# Substitutions in a minibinder against a Carboxylicivirga T9SS sorting domain protein

Target, a T9SS type A sorting domain-containing protein from Carboxylicivirga (possibly a single domain of it): MVTLTGVSTLATNLSNEDLYKSLKVYPNPVINEMTIDITNDMAKQIRVFNSTGRIVKAFVQSNELNSIPMGDLPQGIYFLQIKLESSDTTLTRKIVKR

Starting minibinder, 81 residues: QNPASSKADEERDARRRRALVRLAREIGSEEAERIVDRLLKFRKETAAKAKSPVEYRENSDIILDGIKEWLEELAKELAAQ

Here is the predicted structure of the unmutated complex.
């Protein structure tokens, strides 16, 4: 790839930043359910980690990836990690559970 | 290096980690110190899986920022008591 090499220094951060913006999670803070919305991609894996770094929710089905029940979890901070189908990239979000 | 991190990224993260541990100690809560230690382990495990510099930096920054925000909120709550 001759790469757009003069352009590649411009393009690399925009392309990566767009990938990270592709994931929206709301509401945050969350009480009962959080919605996961991914632009033009799908999650092949969703994991929610508690404050000890242990998994408390795990999903591998794309049809169940729009809504995650959180109401059964104690209040505190959690980390959501989503592995994208197209790139195998892991995106992380901080979640506040009330 | 095979990880998507540079030496500069790792040094910056190390300074941030030390600052977070110090903040937890200044708060004076053993539970806060334990939670910070566990979340820093989670950060380390996440960073080890990164496949690109952007993945490393974004995931590490989000986790470290989240710990800082949690500690700052805890400090505010304790100061209001």
């Amino acid at each position: 790839m001759v790469t757009l090499t003069g352009v590649s220094t411009l393009a690399t951060n925009l392309s990566n930043e767009d990938l990270y913006k592709s994931l929206k999670v709301y509401p945050n803070p969350v009480i009962n359910e959080m919605t996961i919305d991914i632009t033009n991609d799908m999650a092949k894996q969703i994991r929610v980690f508690n404050s000890t770094g242990r998994i408390v929710k795990a999903f591998v089905q794309s049809n169940e990836l729009n809504s995650i029940p959180m109401g059964d979890l104690p209040q505190g901070i959690y980390f959501l990690q989503i592995k994208l189908e197209s790139s195998d990239t892991t995106l992380t979000r901080k979640i506040v559970k009330r | 290096q095979n990880p998507a991190s540079s030496k500069a990224d790792e040094e910056r993260d190390a300074r941030r980690r030390r600052a977070l541990v110090r903040l937890a100690r200044e708060i004076g809560s053993e539970e806060a110190e334990r939670i910070v230690d566990r979340l820093l382990k989670f950060r380390k495990e996440t960073a080890a899986k990164a496949k690109s510099p952007v993945e490393y930096r974004e995931n590490s920054d989000i986790i470290l920022d989240g710990i800082k925000e949690w500690l700052e909120e805890l400090a505010k709550e304790l100061a209001a008591q």

The site on the target is mostly a surface of strands, including Phe49, Ile77, Phe79, Gln81 and the stretch from Asp88 to Lys94. It also takes in a loop from Ser51 to Arg54 and a helical patch with Asn16 and Tyr20. The binder lays its second helix against the loop and nearby strands, while its third helix runs past Tyr20 and along the strand bearing Thr90 and Thr92. All structures and effects on binding described here are computer predictions, with no laboratory measurement behind them.

Design 1. In the binder's second helix, leucine 39 changes to serine. The leucine rests against the target's Ser51 and Phe79. This design scores below the starting one, and no reliable bound arrangement emerges. Losing nonpolar contact may be costly in this particular background, though there is no trustworthy structure to confirm it.

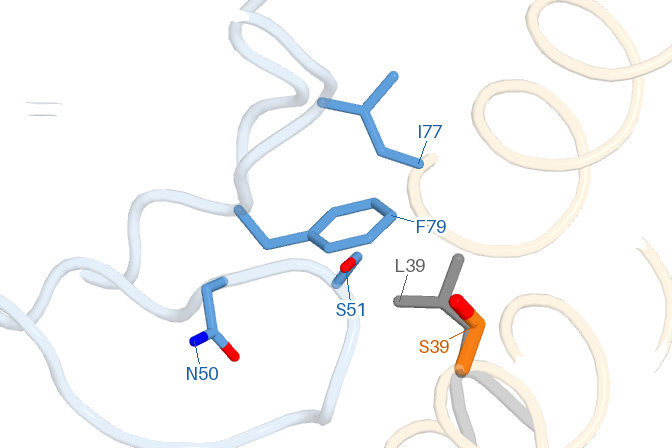
Leucine 39 to serine, overlaid on the earlier pose near target Ser51 and Phe79, with the old side chain gray, the new one orange and target residues blue. Here and below, any dashes link polar atoms that lie close in one sampled model; some don't hold up in repeat predictions, and the text doesn't count them.

Design 2. Aspartate 37, also in the binder's second helix, changes to glutamate. The aspartate makes no lasting contact with the target. The design ranks about level with the start, and the substitution is not kept. Glutamate makes no lasting contact either, although binder Val54 now touches target Glu17. Lengthening a side chain away from the interface while keeping its charge probably changes little.

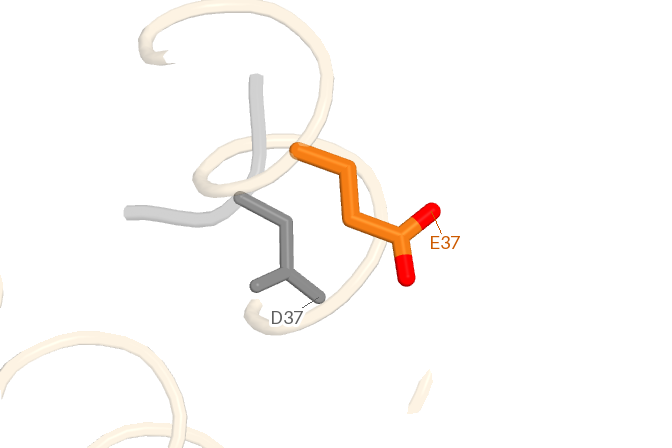
Aspartate 37 to glutamate, with no target residue near enough to be drawn.

Design 3. Binder leucine 39, the neighbor of target Ser51 and Phe79, changes to alanine. The result is a poorer predicted binder than the start, with an uncertain placement on the target. Alanine suits a helix well, so lost contact seems a likelier cause than a weakened helix.

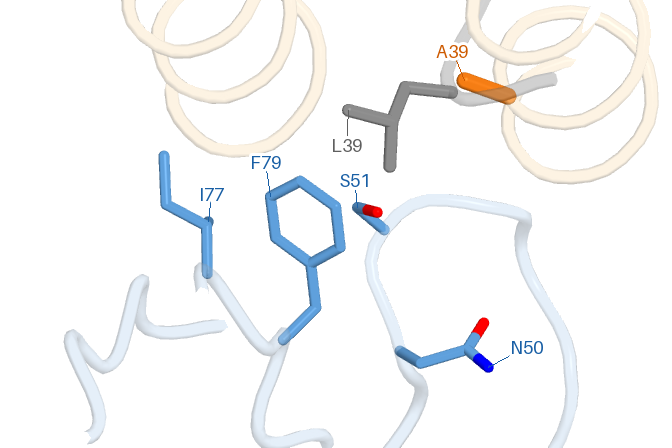
Leucine 39 to alanine, beside target Asn50, Ser51, Ile77 and Phe79.

Design 4. In the binder's third helix, isoleucine 63 changes to threonine. The isoleucine lies against the ring of target Phe79. The design ranks worse than the start and has no dependable docked structure. Threonine is branched like isoleucine but smaller and more polar, which may make it a poorer partner for an aromatic ring.

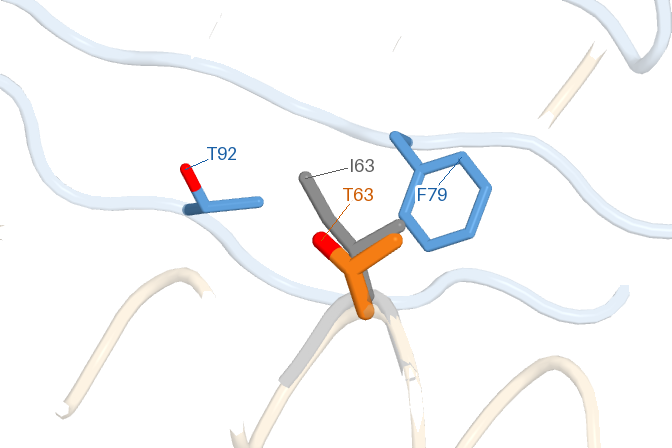
Isoleucine 63 to threonine, overlaid on the earlier pose near target Phe79 and Thr92.

Design 5. Binder leucine 39 changes to glutamine, replacing the side chain that meets target Ser51 and Phe79. It scores below the start, and the binder's position is unresolved. Glutamine has enough length to fill the space, but its amide may lack suitable hydrogen-bond partners there.

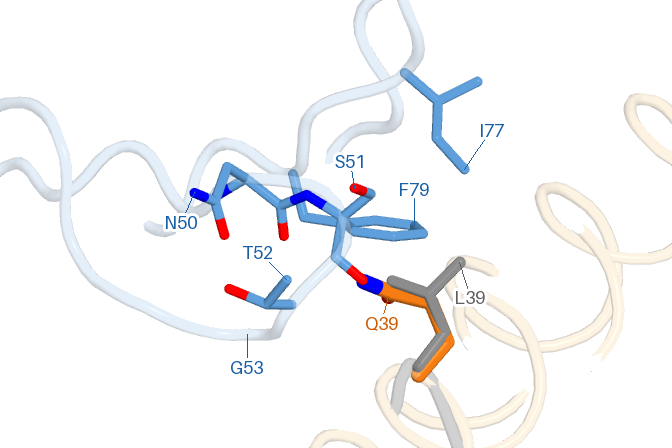
Leucine 39 to glutamine, overlaid on the earlier pose near target Ser51, Thr52, Gly53 and Phe79.

Design 6. Arginine 38 in the binder's second helix changes to leucine. The arginine leans on Thr52 in the target's loop. Predicted binding is poorer than for the start, and no convincing complex forms. A long, flexible side chain with a water-friendly tip may fit this edge of the site better than a shorter, nonpolar one.

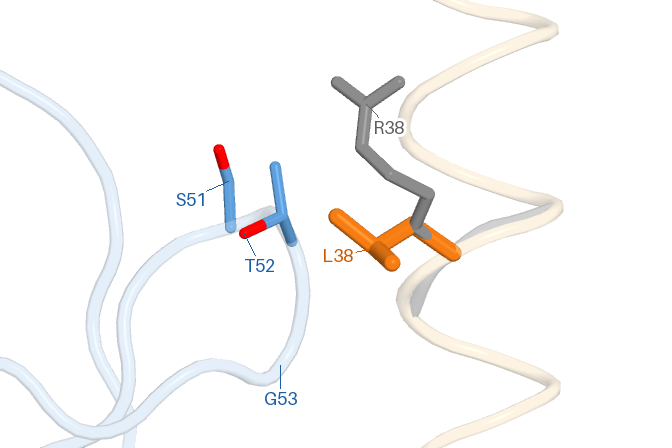
Arginine 38 to leucine, overlaid on the earlier pose near target Ser51, Thr52 and Gly53.

Design 7. Glutamate 58 in the binder's third helix, which sits against target Tyr20, changes to proline. This ranks worse than the start, without a reliable pose. Proline lacks the backbone NH needed for helical hydrogen bonding, so it could distort the helix as well as disturb the contact with the tyrosine.

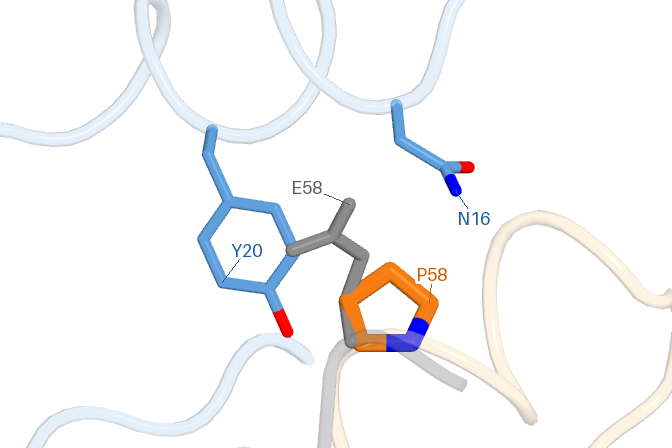
Glutamate 58 to proline, beside target Asn16 and Tyr20.

Design 8. Binder leucine 39 changes to phenylalanine, again at the contact with target Ser51 and Phe79. The design scores below the start and cannot be placed with confidence. Nonpolar character alone is evidently not enough, and the rigid ring may be too bulky for the space.

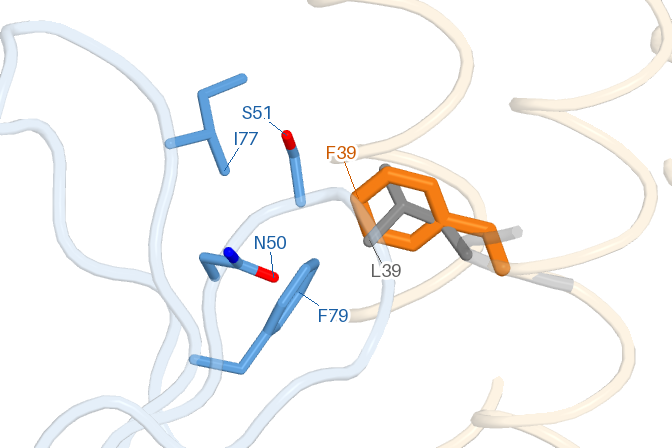
Leucine 39 to phenylalanine, beside target Asn50, Ser51, Ile77 and Phe79.

Design 9. Asparagine 59 in the binder's third helix changes to serine. The asparagine hydrogen-bonds to the backbone of target Thr90 and Thr92, and it also bonds to and rests on the Thr92 side chain. The variant is a poorer predicted binder than the start, with no settled pose. An amide can donate and accept hydrogen bonds along a strand edge, and serine's short hydroxyl probably cannot span the same partners.

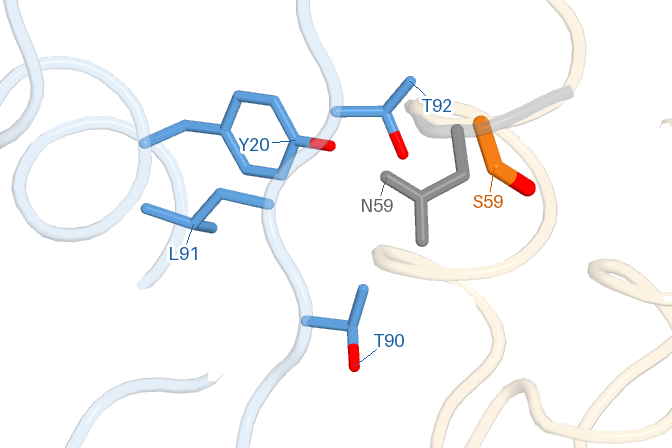
Asparagine 59 to serine, overlaid on the earlier pose near target Thr90, Leu91 and Thr92.

Design 10. Glutamate 55 in the binder's third helix changes to lysine. The glutamate lies against target Thr89 and hydrogen-bonds to the backbone of Thr90. The design ranks worse than the start, and its docking is uncertain. Lysine's charged amine cannot accept a hydrogen bond from a backbone NH, so this attachment to the strand is likely lost.

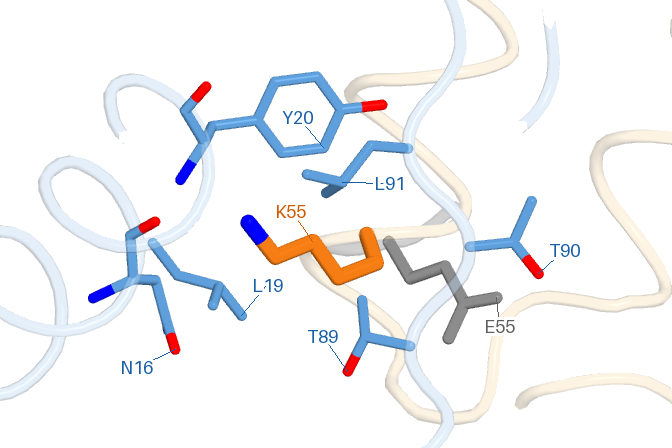
Glutamate 55 to lysine, overlaid on the earlier pose near target Tyr20, Thr89 and Thr90.

Design 11. Isoleucine 62 in the binder's third helix changes to serine. The isoleucine touches target Tyr20, Thr92 and Arg93. This scores below the start and yields no trustworthy complex. Serine may simply be too small to pack usefully against the strand.

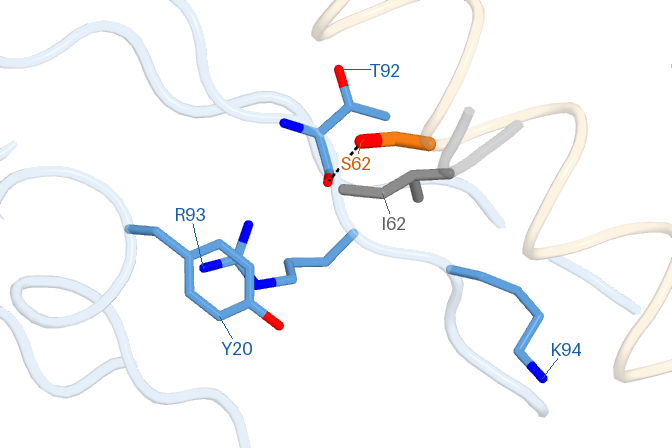
Isoleucine 62 to serine, beside target Tyr20, Thr92, Arg93 and Lys94.

Design 12. Binder isoleucine 62, in contact with target Tyr20, Thr92 and Arg93, changes to threonine. The design scores far above the start and becomes the best design so far. Thr62 keeps the contacts with target Thr92 and Arg93, leaves Tyr20 and reaches Lys94, while binder Leu39 gains contact with target Thr52. A smaller, partly polar side chain may let the helix settle along this polar strand. Unlike serine, threonine retains a branch with a methyl group for packing, which could explain why the two differ.

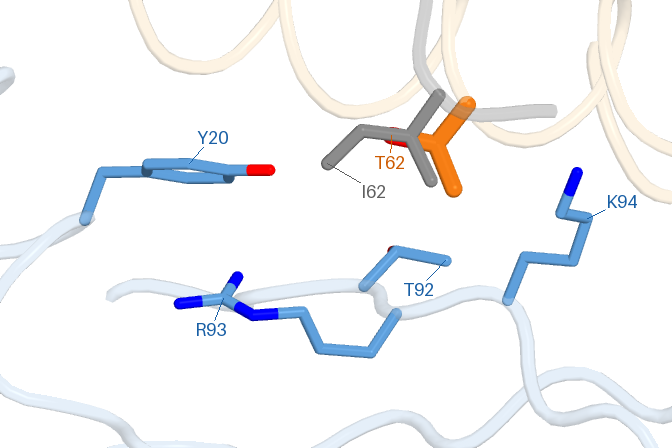
Isoleucine 62 to threonine, beside target Tyr20, Thr92, Arg93 and Lys94.

Design 13. With Thr62 in place, binder leucine 39 changes to serine. In this background the leucine rests on target Ser51 and Thr52. The design ranks better than design 12, making it the best design so far. Ser39 hydrogen-bonds to the backbone of target Ser51, a plausible fit for a small polar residue facing a loop. The same substitution scored below its parent in design 1, so its effect depends on position 62, perhaps because Thr62 alters how the binder sits against the loop.

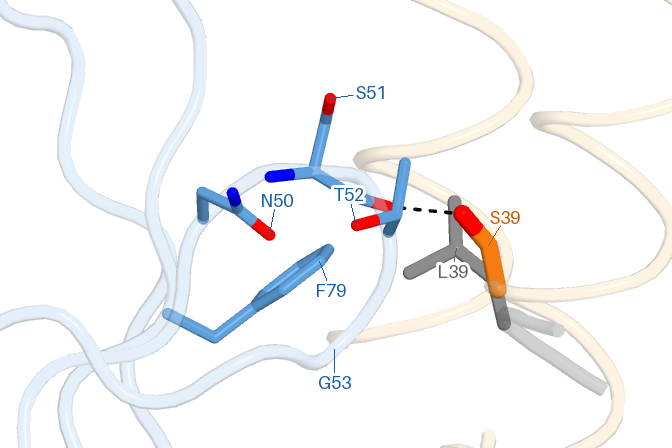
Leucine 39 to serine, beside target Ser51, Thr52, Gly53 and Phe79.

Design 14. In the binder carrying Thr62 and Ser39, arginine 38 changes to glutamate. The arginine touches target Thr52 and lies near the similarly charged Arg54. The design scores far below the best design so far, and no credible pose remains. Charge alone would favor glutamate next to Arg54, so it does not explain this result. Since leucine also ranked worse here, arginine's reach and packing on Thr52 may matter more than the repulsion.

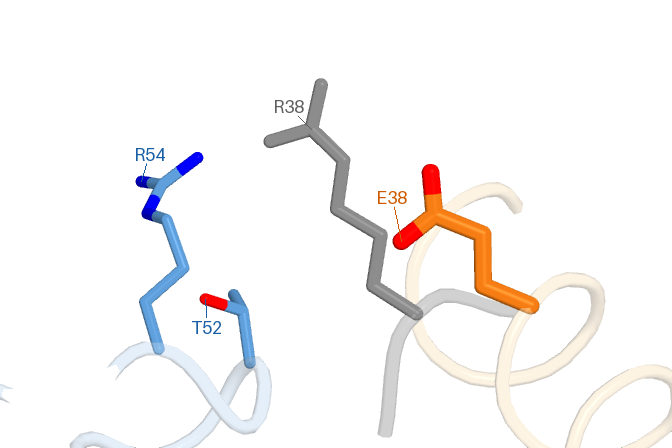
Arginine 38 to glutamate, overlaid on the earlier pose near target Thr52 and Arg54.

Design 15. Binder glutamate 55 changes to arginine, again starting from design 13. The glutamate still meets target Thr89 and bonds to the Thr90 backbone. This is a far poorer predicted binder than the best design so far, and its placement is unreliable. Like lysine, arginine offers a positively charged donor where the strand seems to call for an acceptor.

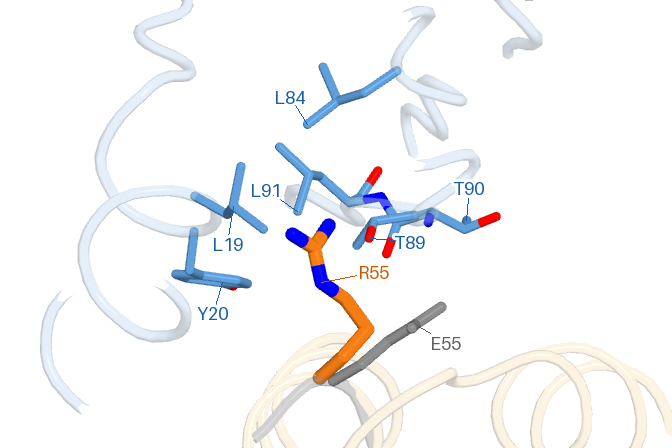
Glutamate 55 to arginine, overlaid on the earlier pose near target Tyr20, Thr89 and Thr90.

Design 16. Tryptophan 70 in the binder's third helix changes to alanine. In design 13, the tryptophan only grazes target Ser51 and Ile77. The new design ranks far better and takes over as the best design so far. Ala70 sits against target Ile77. Binder Ser39 trades its hydrogen bond to the Ser51 backbone for contact with target Thr52, and binder Ile35 no longer touches Thr52. The large ring may have been obstructing a close fit while contributing little itself. The shift also suggests that the serine's hydrogen bond is dispensable.

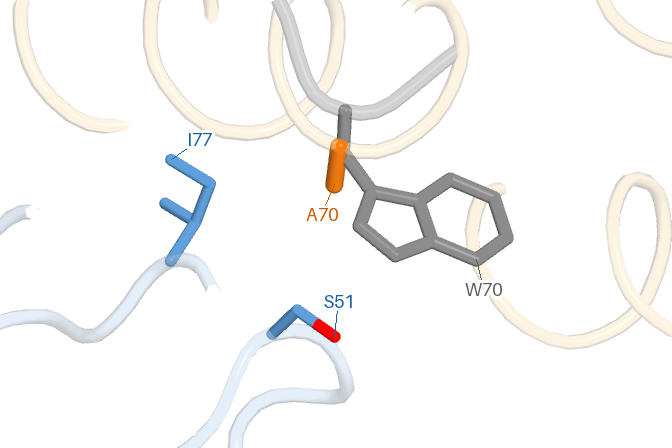
Tryptophan 70 to alanine, beside target Ser51 and Ile77.

Design 17. With Thr62, Ser39 and Ala70 in place, binder glutamate 55 changes to aspartate. The glutamate now rests on target Tyr20 and Thr89 and keeps its bond to the Thr90 backbone. The design scores far below design 16 and is set aside. Asp55 only brushes Thr89, losing both the hydrogen bond and the tyrosine contact. The charge is unchanged, so being one methylene shorter probably leaves the carboxylate out of reach of the strand.

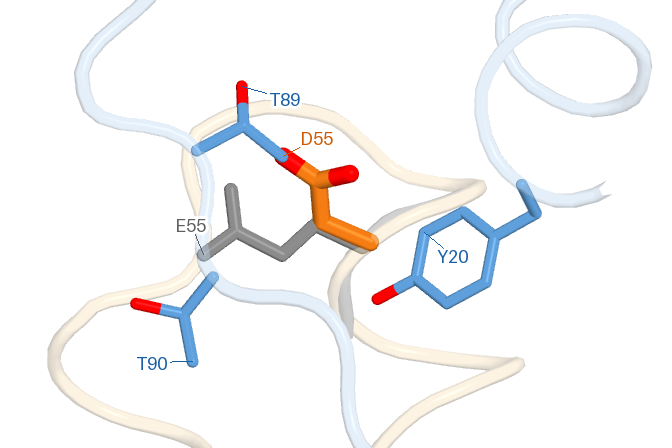
Glutamate 55 to aspartate, beside target Tyr20, Thr89 and Thr90.

The best design overall is design 16, which combines isoleucine 62 to threonine, leucine 39 to serine and tryptophan 70 to alanine. It ranks far better than the start, and its interface is predicted with confidence.

Final minibinder: QNPASSKADEERDARRRRALVRLAREIGSEEAERIVDRSLKFRKETAAKAKSPVEYRENSDTILDGIKEALEELAKELAAQ

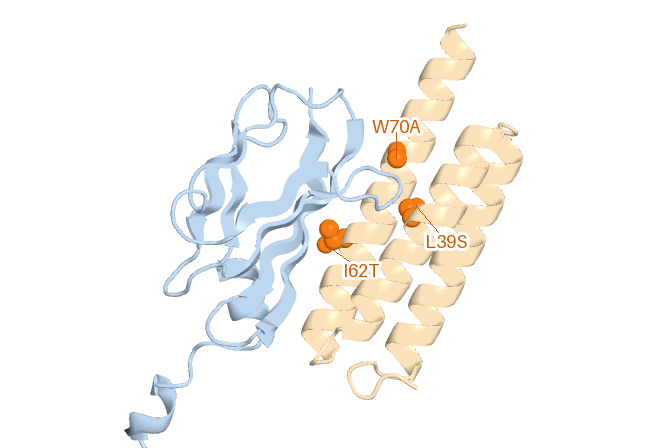
The final complex, with the target pale blue, the binder pale orange and the side chains that differ from the start shown as orange spheres.

For this target, the predictions favor a binder that grips the strand at Thr90 and Thr92 with polar side chains of the right length, namely binder Glu55 and Asn59. They also favor nonpolar contact with target Phe79 from binder Ile63, and a long arginine at binder position 38 against target Thr52. Binder Glu58 rests on target Tyr20. Other modelled contacts were never tested by substitution: binder Phe42 lies on target Phe49 and Phe79, binder Thr46 bonds to target Gln81, and binder Glu69 forms a salt bridge with target Lys94.

Around that core, the predictions favor compact side chains on the binder: threonine at 62 along target Thr92 to Lys94, alanine at 70 against target Ile77, and serine at 39 facing the loop, provided Thr62 is present. They disfavor a positive or shortened side chain at 55, serine at 59 or 62, threonine at 63, proline at 58, leucine or glutamate at 38, and tryptophan at 70. With isoleucine still at 62, they also disfavor every replacement tried for Leu39, so each choice is best judged together with the rest of the interface.